Let's begin with an isoleucine. It sits beside a phenylalanine in a loop of our target, the XisI protein from Bacteroidota, and our 71-residue minibinder folds around it. Every structure and every change in binding we discuss is computed, not measured.

Here is the target: MDSKVNTYRTLITELLTQYANAPAIFIGDDQVEEQLIIDAERDHYQILTIGWENGKRVYYPVFHLDIKNGKIWVQEDATDFDIVGELERRGVSKDDIVLAFHAPYKRPYTGYAVA

And here is the starting binder: MTAEEFYGKKQTPEEYAAIRRLVKKMVDKGELDGITEEMVDAMTDEEVVEYNRDNVPSFLLRNIRPGAFAR

Predicted structure:
Amino acid sequence: MDSKVNTYRTLITELLTQYANAPAIFIGDDQVEEQLIIDAERDHYQILTIGWENGKRVYYPVFHLDIKNGKIWVQEDATDFDIVGELERRGVSKDDIVLAFHAPYKRPYTGYAVA
Amino acid sequence: MTAEEFYGKKQTPEEYAAIRRLVKKMVDKGELDGITEEMVDAMTDEEVVEYNRDNVPSFLLRNIRPGAFAR
Repeated sequence: MDSKVNTYRTLITELLTQYANAPAIFIGDDQVEEQLIIDAERDHYQILTIGWENGKRVYYPVFHLDIKNGKIWVQEDATDFDIVGELERRGVSKDDIVLAFHAPYKRPYTGYAVA
Repeated sequence: MTAEEFYGKKQTPEEYAAIRRLVKKMVDKGELDGITEEMVDAMTDEEVVEYNRDNVPSFLLRNIRPGAFAR
């Protein structure tokens, strides 16, 4: 169990770091930045967009993944990338992935873990 | 480039595909009303870009990174 969870920590960190380092098509306003947040002690993994654009506050999660009870919880994915499919390609079972951006009552119909 | 500059140029095949994936992601998350993934797949490339411009916040374009997981 600890070995599986450590594997997930490494995988999530790698995926989010690779994403954060990749060039975007759209650069946008200079007053907006992106922050990679890796908390392997509490198993919270995020990429955030934060700043100001056209006089408006920008504060938006790009990715938010948690590890909870030995499973990967996809709390937010605001990208065109299929991170769920990539987790599966890297060997993560559907039973270990929770599509947490769906309300709990919708999850039984997705083919992934409900919790 | 700005969102205005992006929408004002001809998109590449890769850009069309990325926009379609982004719109489908938003549909799956329940963030777009009145549309299904099947409807998005039935759109032409030009229709999907127009839909994205009109319905998806432009700052999400930053989240399209074609080389992030290249193999």

That isoleucine is the target's Ile25. Nearby, the target offers aromatic Tyr19 and an acidic stretch, Glu76 to Asp82. The binder meets these mainly with helix 2, helix 5 and its tail loop. A script mutates the best binder so far, the incumbent, and only an improvement replaces it.

## Position 28

Probably, p.Asp28Ser leaves the binder holding the target about as tightly. In helix 2, the aspartate's backbone hydrogen-bonds to the target's His102, which serine only grazes. That contact seems dispensable, but with nothing gained, we keep the starting design.

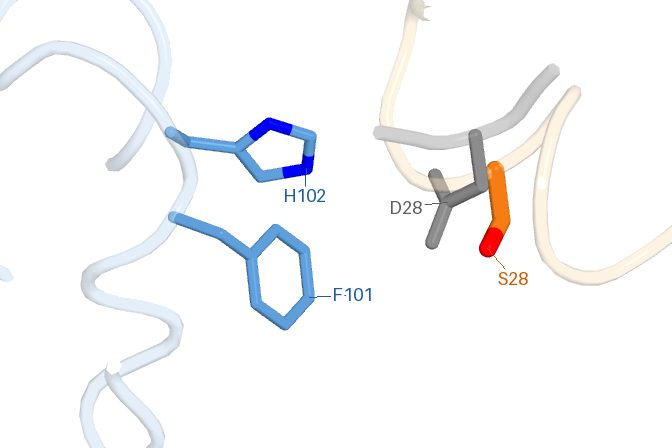
Here is p.Asp28Ser near the target's Phe101 and His102, with the old side chain gray, the new one orange and target residues blue. Each close-up shows one of several predicted models, with close polar atoms joined by dashes; a bond that most other predictions lack is treated as absent in the text.

## Positions 21, 25, 59 and 65

Together, p.Arg21Ala, p.Lys25Arg, p.Phe59Ile and p.Arg65Lys produce far looser predicted binding than the incumbent. The pose shifts. Alanine loses the salt bridge to the target's Asp80, isoleucine comes off its Tyr60, and the new lysine finds no steady partner. Arginine at 25 keeps the old polar contacts. We can't single out a culprit.

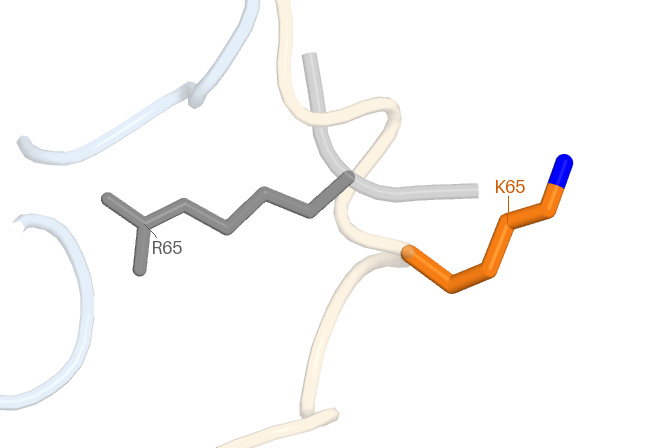
We see p.Arg65Lys, with the old binder laid onto the new pose and no target residue close enough to draw.

## Position 29

What p.Lys29Phe does, basically, is reduce predicted binding. This helix 2 lysine forms a salt bridge with the target's Glu76 and hydrogen-bonds to its Asp77 backbone. Phenylalanine still packs there, against Phe101 too, but makes neither bond. Packing alone seems a poor substitute.

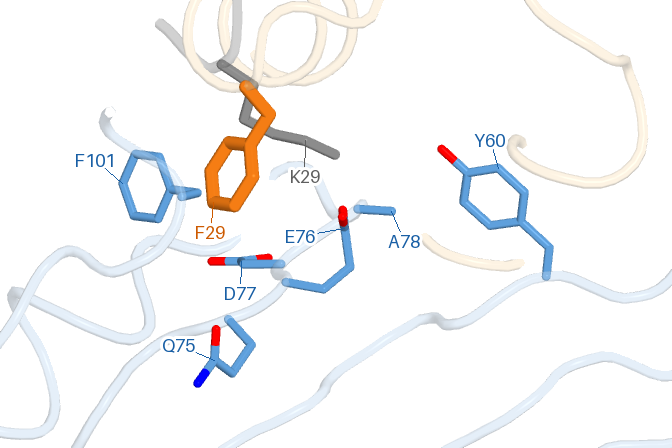
This is p.Lys29Phe beside the target's Glu76, Asp77 and Phe101.

## Position 25

Predicted binding for p.Lys25Ile: likely worse than the incumbent's. One turn earlier on helix 2, this lysine pairs with the target's Asp77 and donates hydrogen bonds to its Thr79 and Phe81 backbone. Isoleucine merely rests on the target's Thr79 and Asp80, presumably leaving those oxygens unsatisfied.

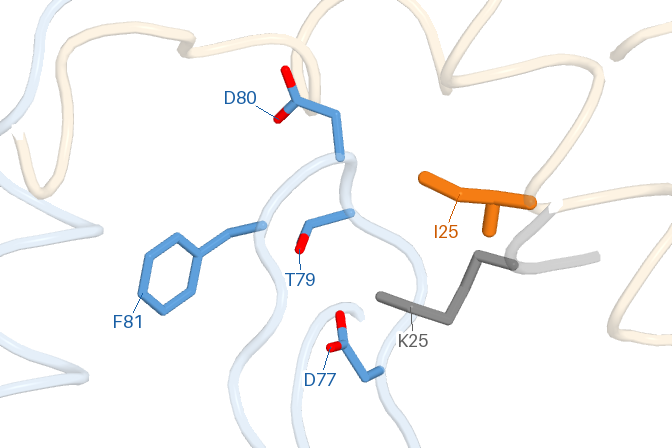
Here p.Lys25Ile faces the target's Asp77, Thr79, Asp80 and Phe81.

## Position 22

The p.Leu22Arg mutant's predicted affinity sinks below the incumbent's. In helix 2, leucine packs on the target's Thr79; arginine extends that to Ala78 and Asp80, adding a backbone hydrogen bond. But the binder's Arg21 and Lys29 lose packing, and its Arg62 loses a salt bridge. The local gain may unsettle other contacts.

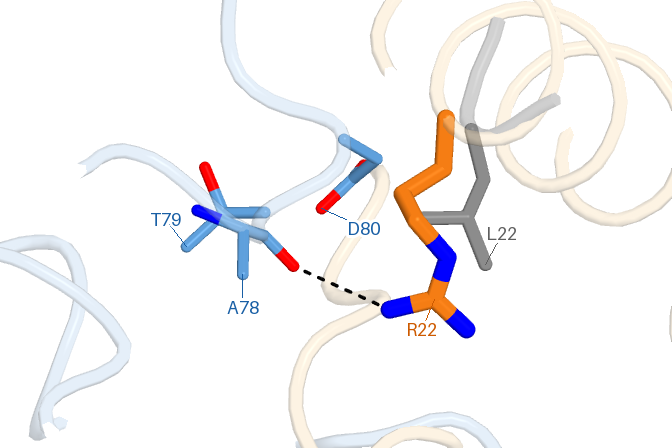
We see p.Leu22Arg against the target's Ala78, Thr79 and Asp80.

## Position 29 again

Probably, p.Lys29Glu leaves the binder holding the target far less tightly. The model can't even place the binder reliably. Where lysine paired with the target's Glu76, we now put a negative charge, with its Asp77 next door, so repulsion is the natural inference.

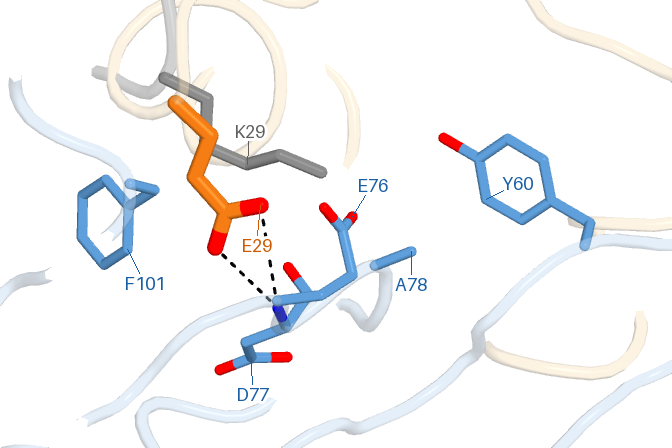
This is p.Lys29Glu near the target's Glu76, Asp77 and Phe101.

## Position 69

Compared with the incumbent, p.Phe69Asn produces far tighter predicted binding. In the tail, phenylalanine lay against the target's Leu15, Gln18, Tyr19 and Phe81. Asparagine keeps Phe81 and hydrogen-bonds to the target's Asp80 and Asp82 backbone, while the binder's residues 65 and 68 gain backbone hydrogen bonds. A small amide apparently seats the tail better. This is our new incumbent.

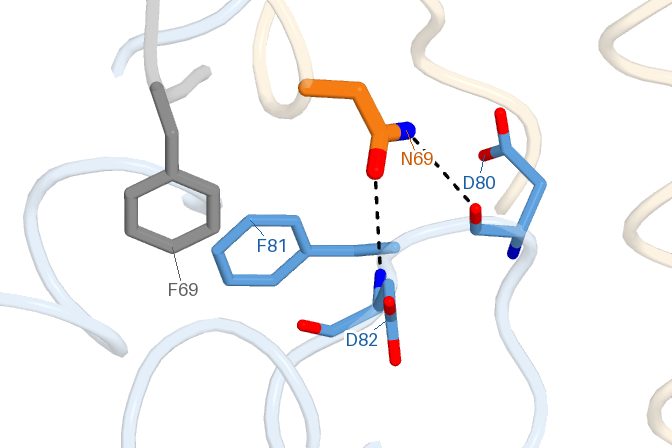
Here is p.Phe69Asn by the target's Asp80, Phe81 and Asp82, with the old binder laid onto the new pose.

## Positions 7, 62, 64 and 71

What p.Tyr7Trp, p.Arg62Leu, p.Ile64Val and p.Arg71Glu do together is reduce predicted binding. Position 7 has no steady contact either way, valine keeps isoleucine's contacts, and glutamate removes a positive charge beside the target's Arg89. In helix 5, leucine swaps a salt bridge with the target's Glu53 for packing on its Phe26 and Ile27. That bridge is a suspect, though untested alone.

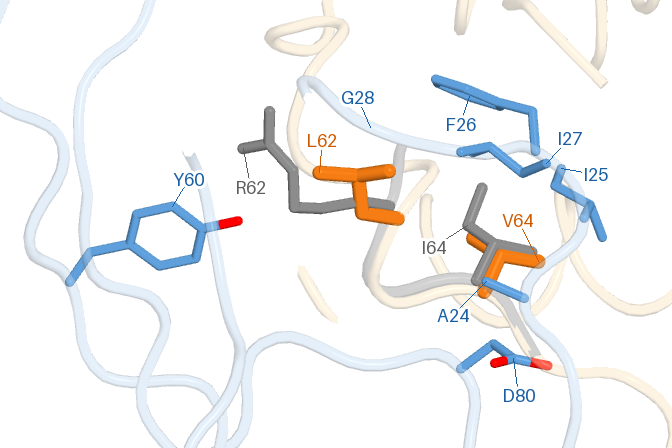
We see p.Arg62Leu and p.Ile64Val along the target's Ile25, Phe26, Ile27 and Asp80.

## Positions 15, 63, 66 and 69

Predicted binding for p.Glu15Gly, p.Asn63Lys, p.Pro66Leu and p.Asn69Tyr combined: likely far worse than the incumbent's. Glycine nearly leaves the target's Ile25, while leucine stays on it. Lysine gains a salt bridge to the target's Glu34 but loses asparagine's bond to its Ala78 backbone. Tyrosine gives up the hydrogen bonds that Asn69 brought. Any of these could contribute.

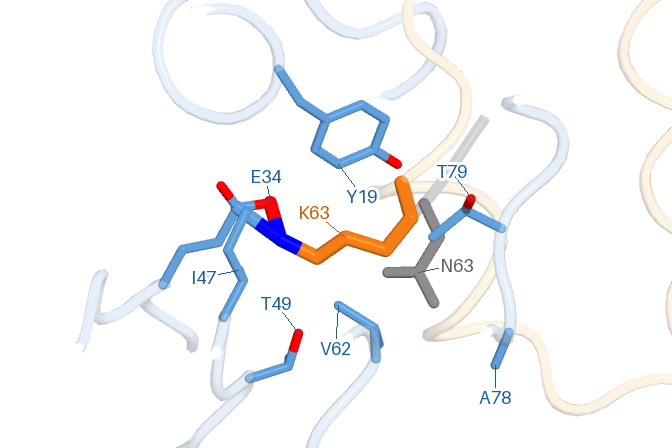
This is p.Asn63Lys among the target's Tyr19, Glu34, Val62, Ala78 and Thr79.

## Position 21

The p.Arg21Lys mutant's predicted affinity sinks far below the incumbent's. From helix 2, arginine grips the target's Asp80 by both a salt bridge and a hydrogen bond to its backbone. Lysine only packs there. The charge is unchanged, so arginine's reach and forked tip probably matter.

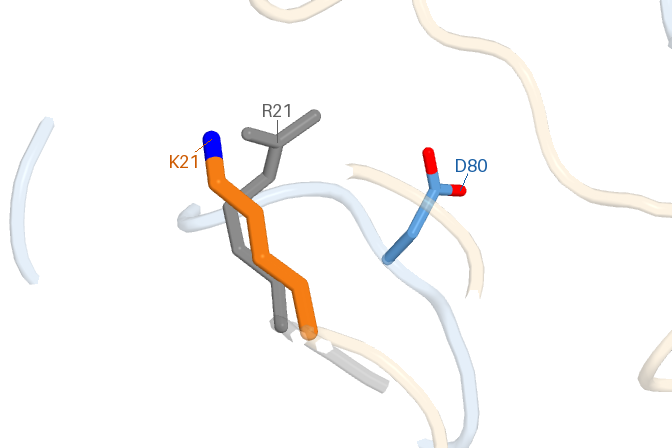
Here p.Arg21Lys faces the target's Asp80.

## Position 3

Probably, p.Ala3Pro leaves the binder holding the target about as tightly. This helix 1 alanine has no steady contact, and proline just brushes the target's Phe26. The position looks peripheral, and the incumbent stays.

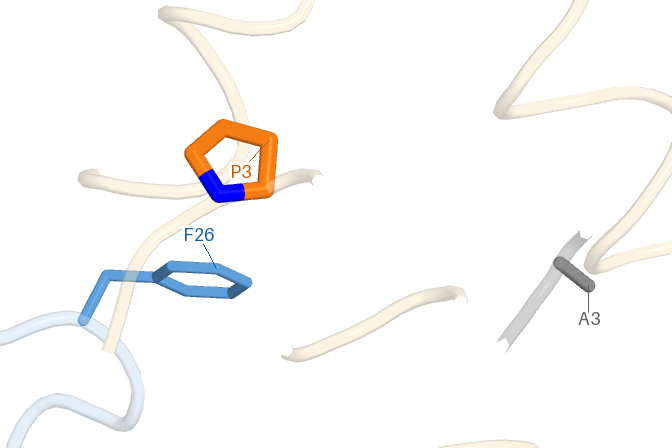
We see p.Ala3Pro near the target's Phe26, with the old binder laid onto the new pose.

## Position 64

Compared with the incumbent, p.Ile64Leu produces tighter predicted binding. At the start of the tail, both residues pack on the target's Ile25 and Asp80 and bond backbone to backbone with Ile25. The binder's Phe6 gains packing on the target's Phe26, but the contacts explain little more. We carry leucine forward.

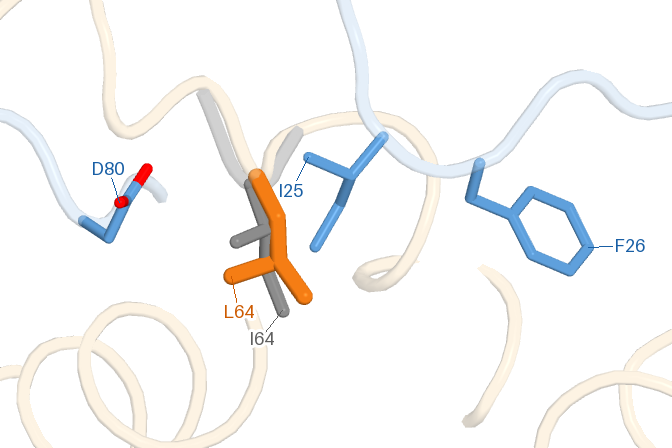
This is p.Ile64Leu beside the target's Ile25, Phe26 and Asp80.

## Position 25 again

What p.Lys25Tyr does, basically, is cut predicted binding sharply. Tyrosine hydrogen-bonds to the target's Glu76 and Asp77 backbone, but lysine's salt bridge is gone. The pose shifts, and the binder's Arg21 loses its own bridge to the target's Asp80. As with isoleucine, a neutral side chain seems unsuited to this acidic niche.

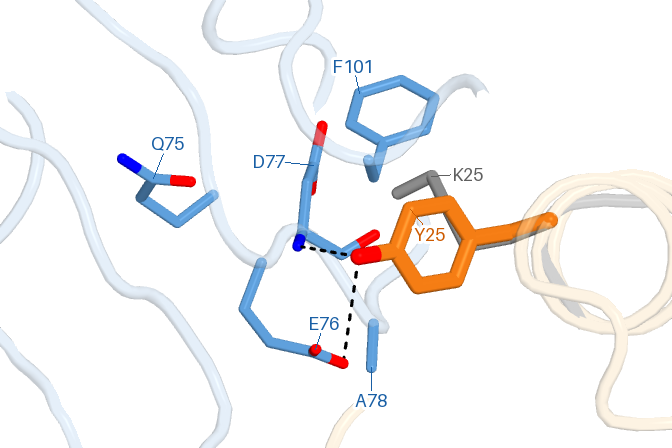
Here is p.Lys25Tyr by the target's Glu76, Asp77 and Phe101, with the old binder laid onto the new pose.

## Position 15

Predicted binding for p.Glu15Tyr: likely about equal to the incumbent's. This helix 2 glutamate packs on the target's Ile25, which tyrosine hardly reaches. The binder's Phe6 picks up packing there, perhaps compensating. We keep glutamate.

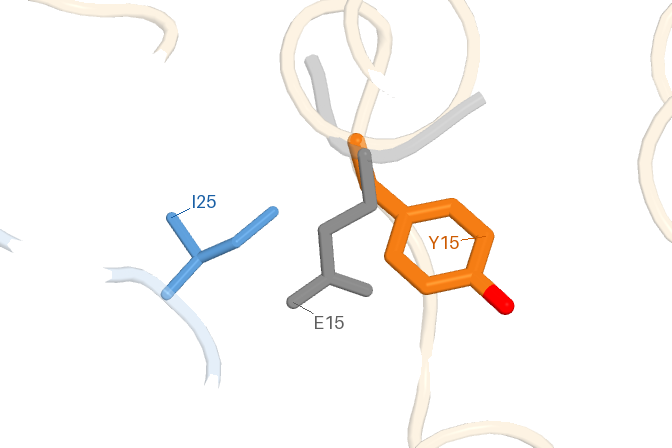
We see p.Glu15Tyr next to the target's Ile25.

## Positions 11, 59, 64 and 65

With p.Gln11His, p.Phe59Tyr, p.Leu64Ile and p.Arg65Lys, predicted affinity rises above the incumbent's. Position 11 stays off the target, tyrosine keeps phenylalanine's hold on the target's Tyr60, and the restored isoleucine matches leucine's contacts. This time Lys65 preserves arginine's whole network, including the salt bridge to the target's Glu34 and bonds to its Tyr19, Ala20 and Ala22 backbone. The binder's Asn69 gains another hydrogen bond to the target's Asp80. No single mutation can claim the credit, and all four go forward.

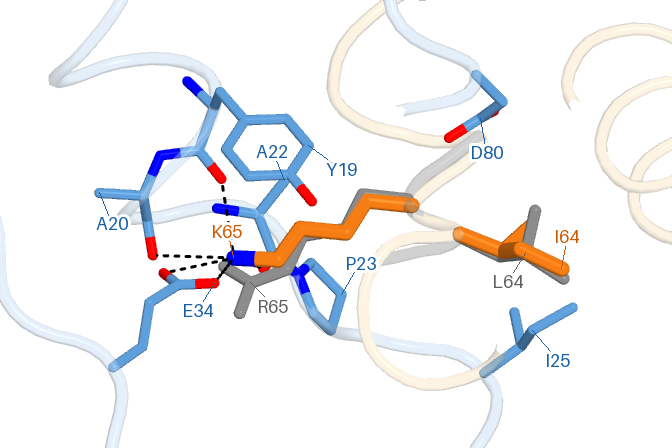
Here p.Arg65Lys and p.Leu64Ile meet the target's Tyr19, Ala22, Ile25, Glu34 and Asp80.

## Position 63

Probably, p.Asn63Phe leaves the binder holding the target far less tightly. At the end of helix 5, asparagine nestles against the target's Val62 and Thr79, hydrogen-bonding to its Tyr19 and Ala78. The pose shifts, and phenylalanine ends up on the target's Ile25 instead. The ring is plausibly too bulky for the original spot.

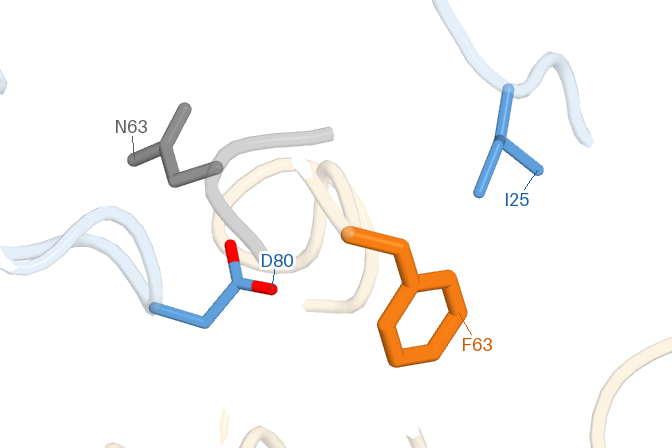
This is p.Asn63Phe near the target's Ile25 and Asp80, with the old binder laid onto the new pose.

## Position 65

Compared with the incumbent, p.Lys65Asp produces far looser predicted binding. The tail lysine's network disappears, and the pose shifts. Aspartate is short and negative, presumably a poor match for the target's Glu34 and the backbone oxygens around it.

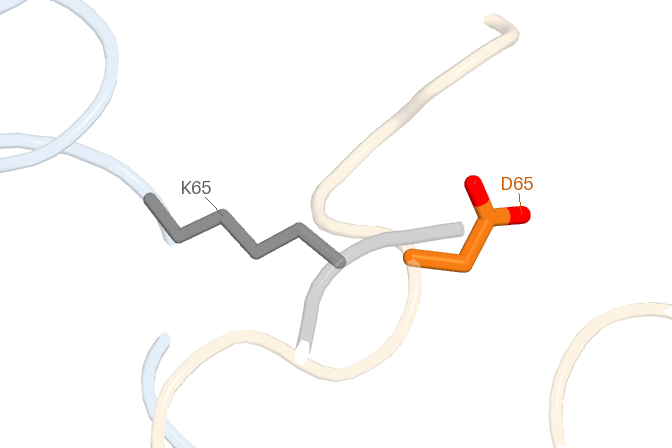
We see p.Lys65Asp, with the old binder laid onto the new pose and no target residue close enough to draw.

## Position 61

What p.Leu61Tyr does, basically, is reduce predicted binding. From helix 5, both side chains pack on the target's Phe26, so the contacts don't tell us why.

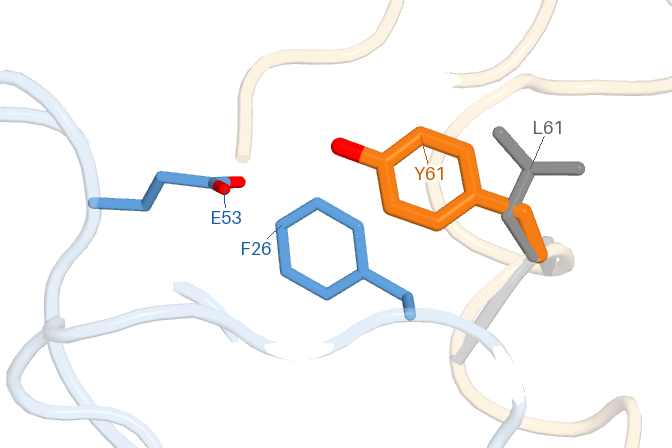
Here is p.Leu61Tyr near the target's Phe26 and Glu53.

## Positions 22, 62, 65 and 70

Predicted binding for p.Leu22Tyr, p.Arg62Ser, p.Lys65Met and p.Ala70Glu combined: likely far worse than the incumbent's. Tyrosine adds packing on the target's Asp80, and glutamate loses a glancing contact with its Gln18. Serine bonds to the target's Phe26 backbone but drops the Glu53 salt bridge. Methionine retains much of lysine's packing without the bridge to the target's Glu34. The lost charges are plausible causes, though neither is isolated.

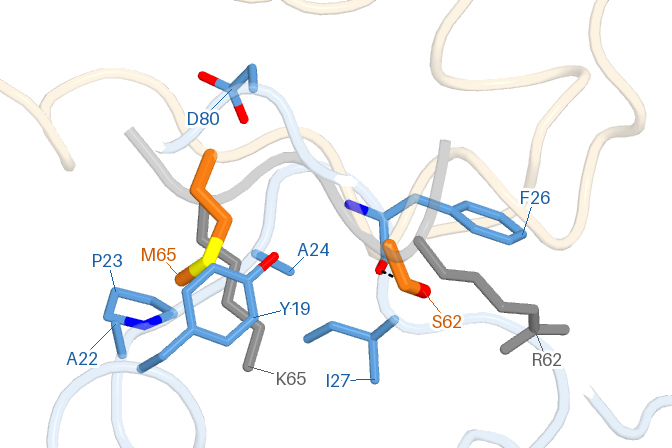
We see p.Lys65Met and p.Arg62Ser beside the target's Tyr19, Ala22, Ala24 and Phe26.

## What the target wants

Our best design carries p.Gln11His, p.Phe59Tyr, p.Arg65Lys and p.Phe69Asn, with isoleucine back at 64. Its modelled interface is confident, and its predicted binding is far better than at the start.

Here is its sequence: MTAEEFYGKKHTPEEYAAIRRLVKKMVDKGELDGITEEMVDAMTDEEVVEYNRDNVPSYLLRNIKPGANAR

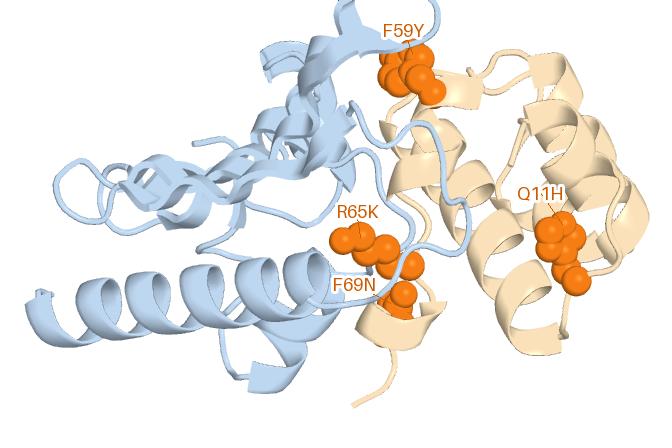
This is the final complex, target pale blue and binder pale orange, with side chains that differ from the start as orange spheres.

So what do the predictions favor? Along helix 2, they favor positive side chains facing the target's acidic stretch: Arg21 for its Asp80, Lys25 for its Asp77, and Lys29 for its Glu76. They favor a long positive residue at 65, reaching the target's Glu34, and, more tentatively, Arg62 for its Glu53. At 63 and 69, they favor asparagine, small and able to bond to the target's backbone.

Around the target's Ile25 and Phe26, the preference is for aliphatic packing, with leucine at 61 and isoleucine or leucine at 64. Binder positions 3, 15 and 28 look more forgiving.

And the predictions steer us away from acids at 29 or 65, neutral replacements at 25 or 29, lysine at 21, arginine at 22, and aromatic rings at 61, 63 or 69.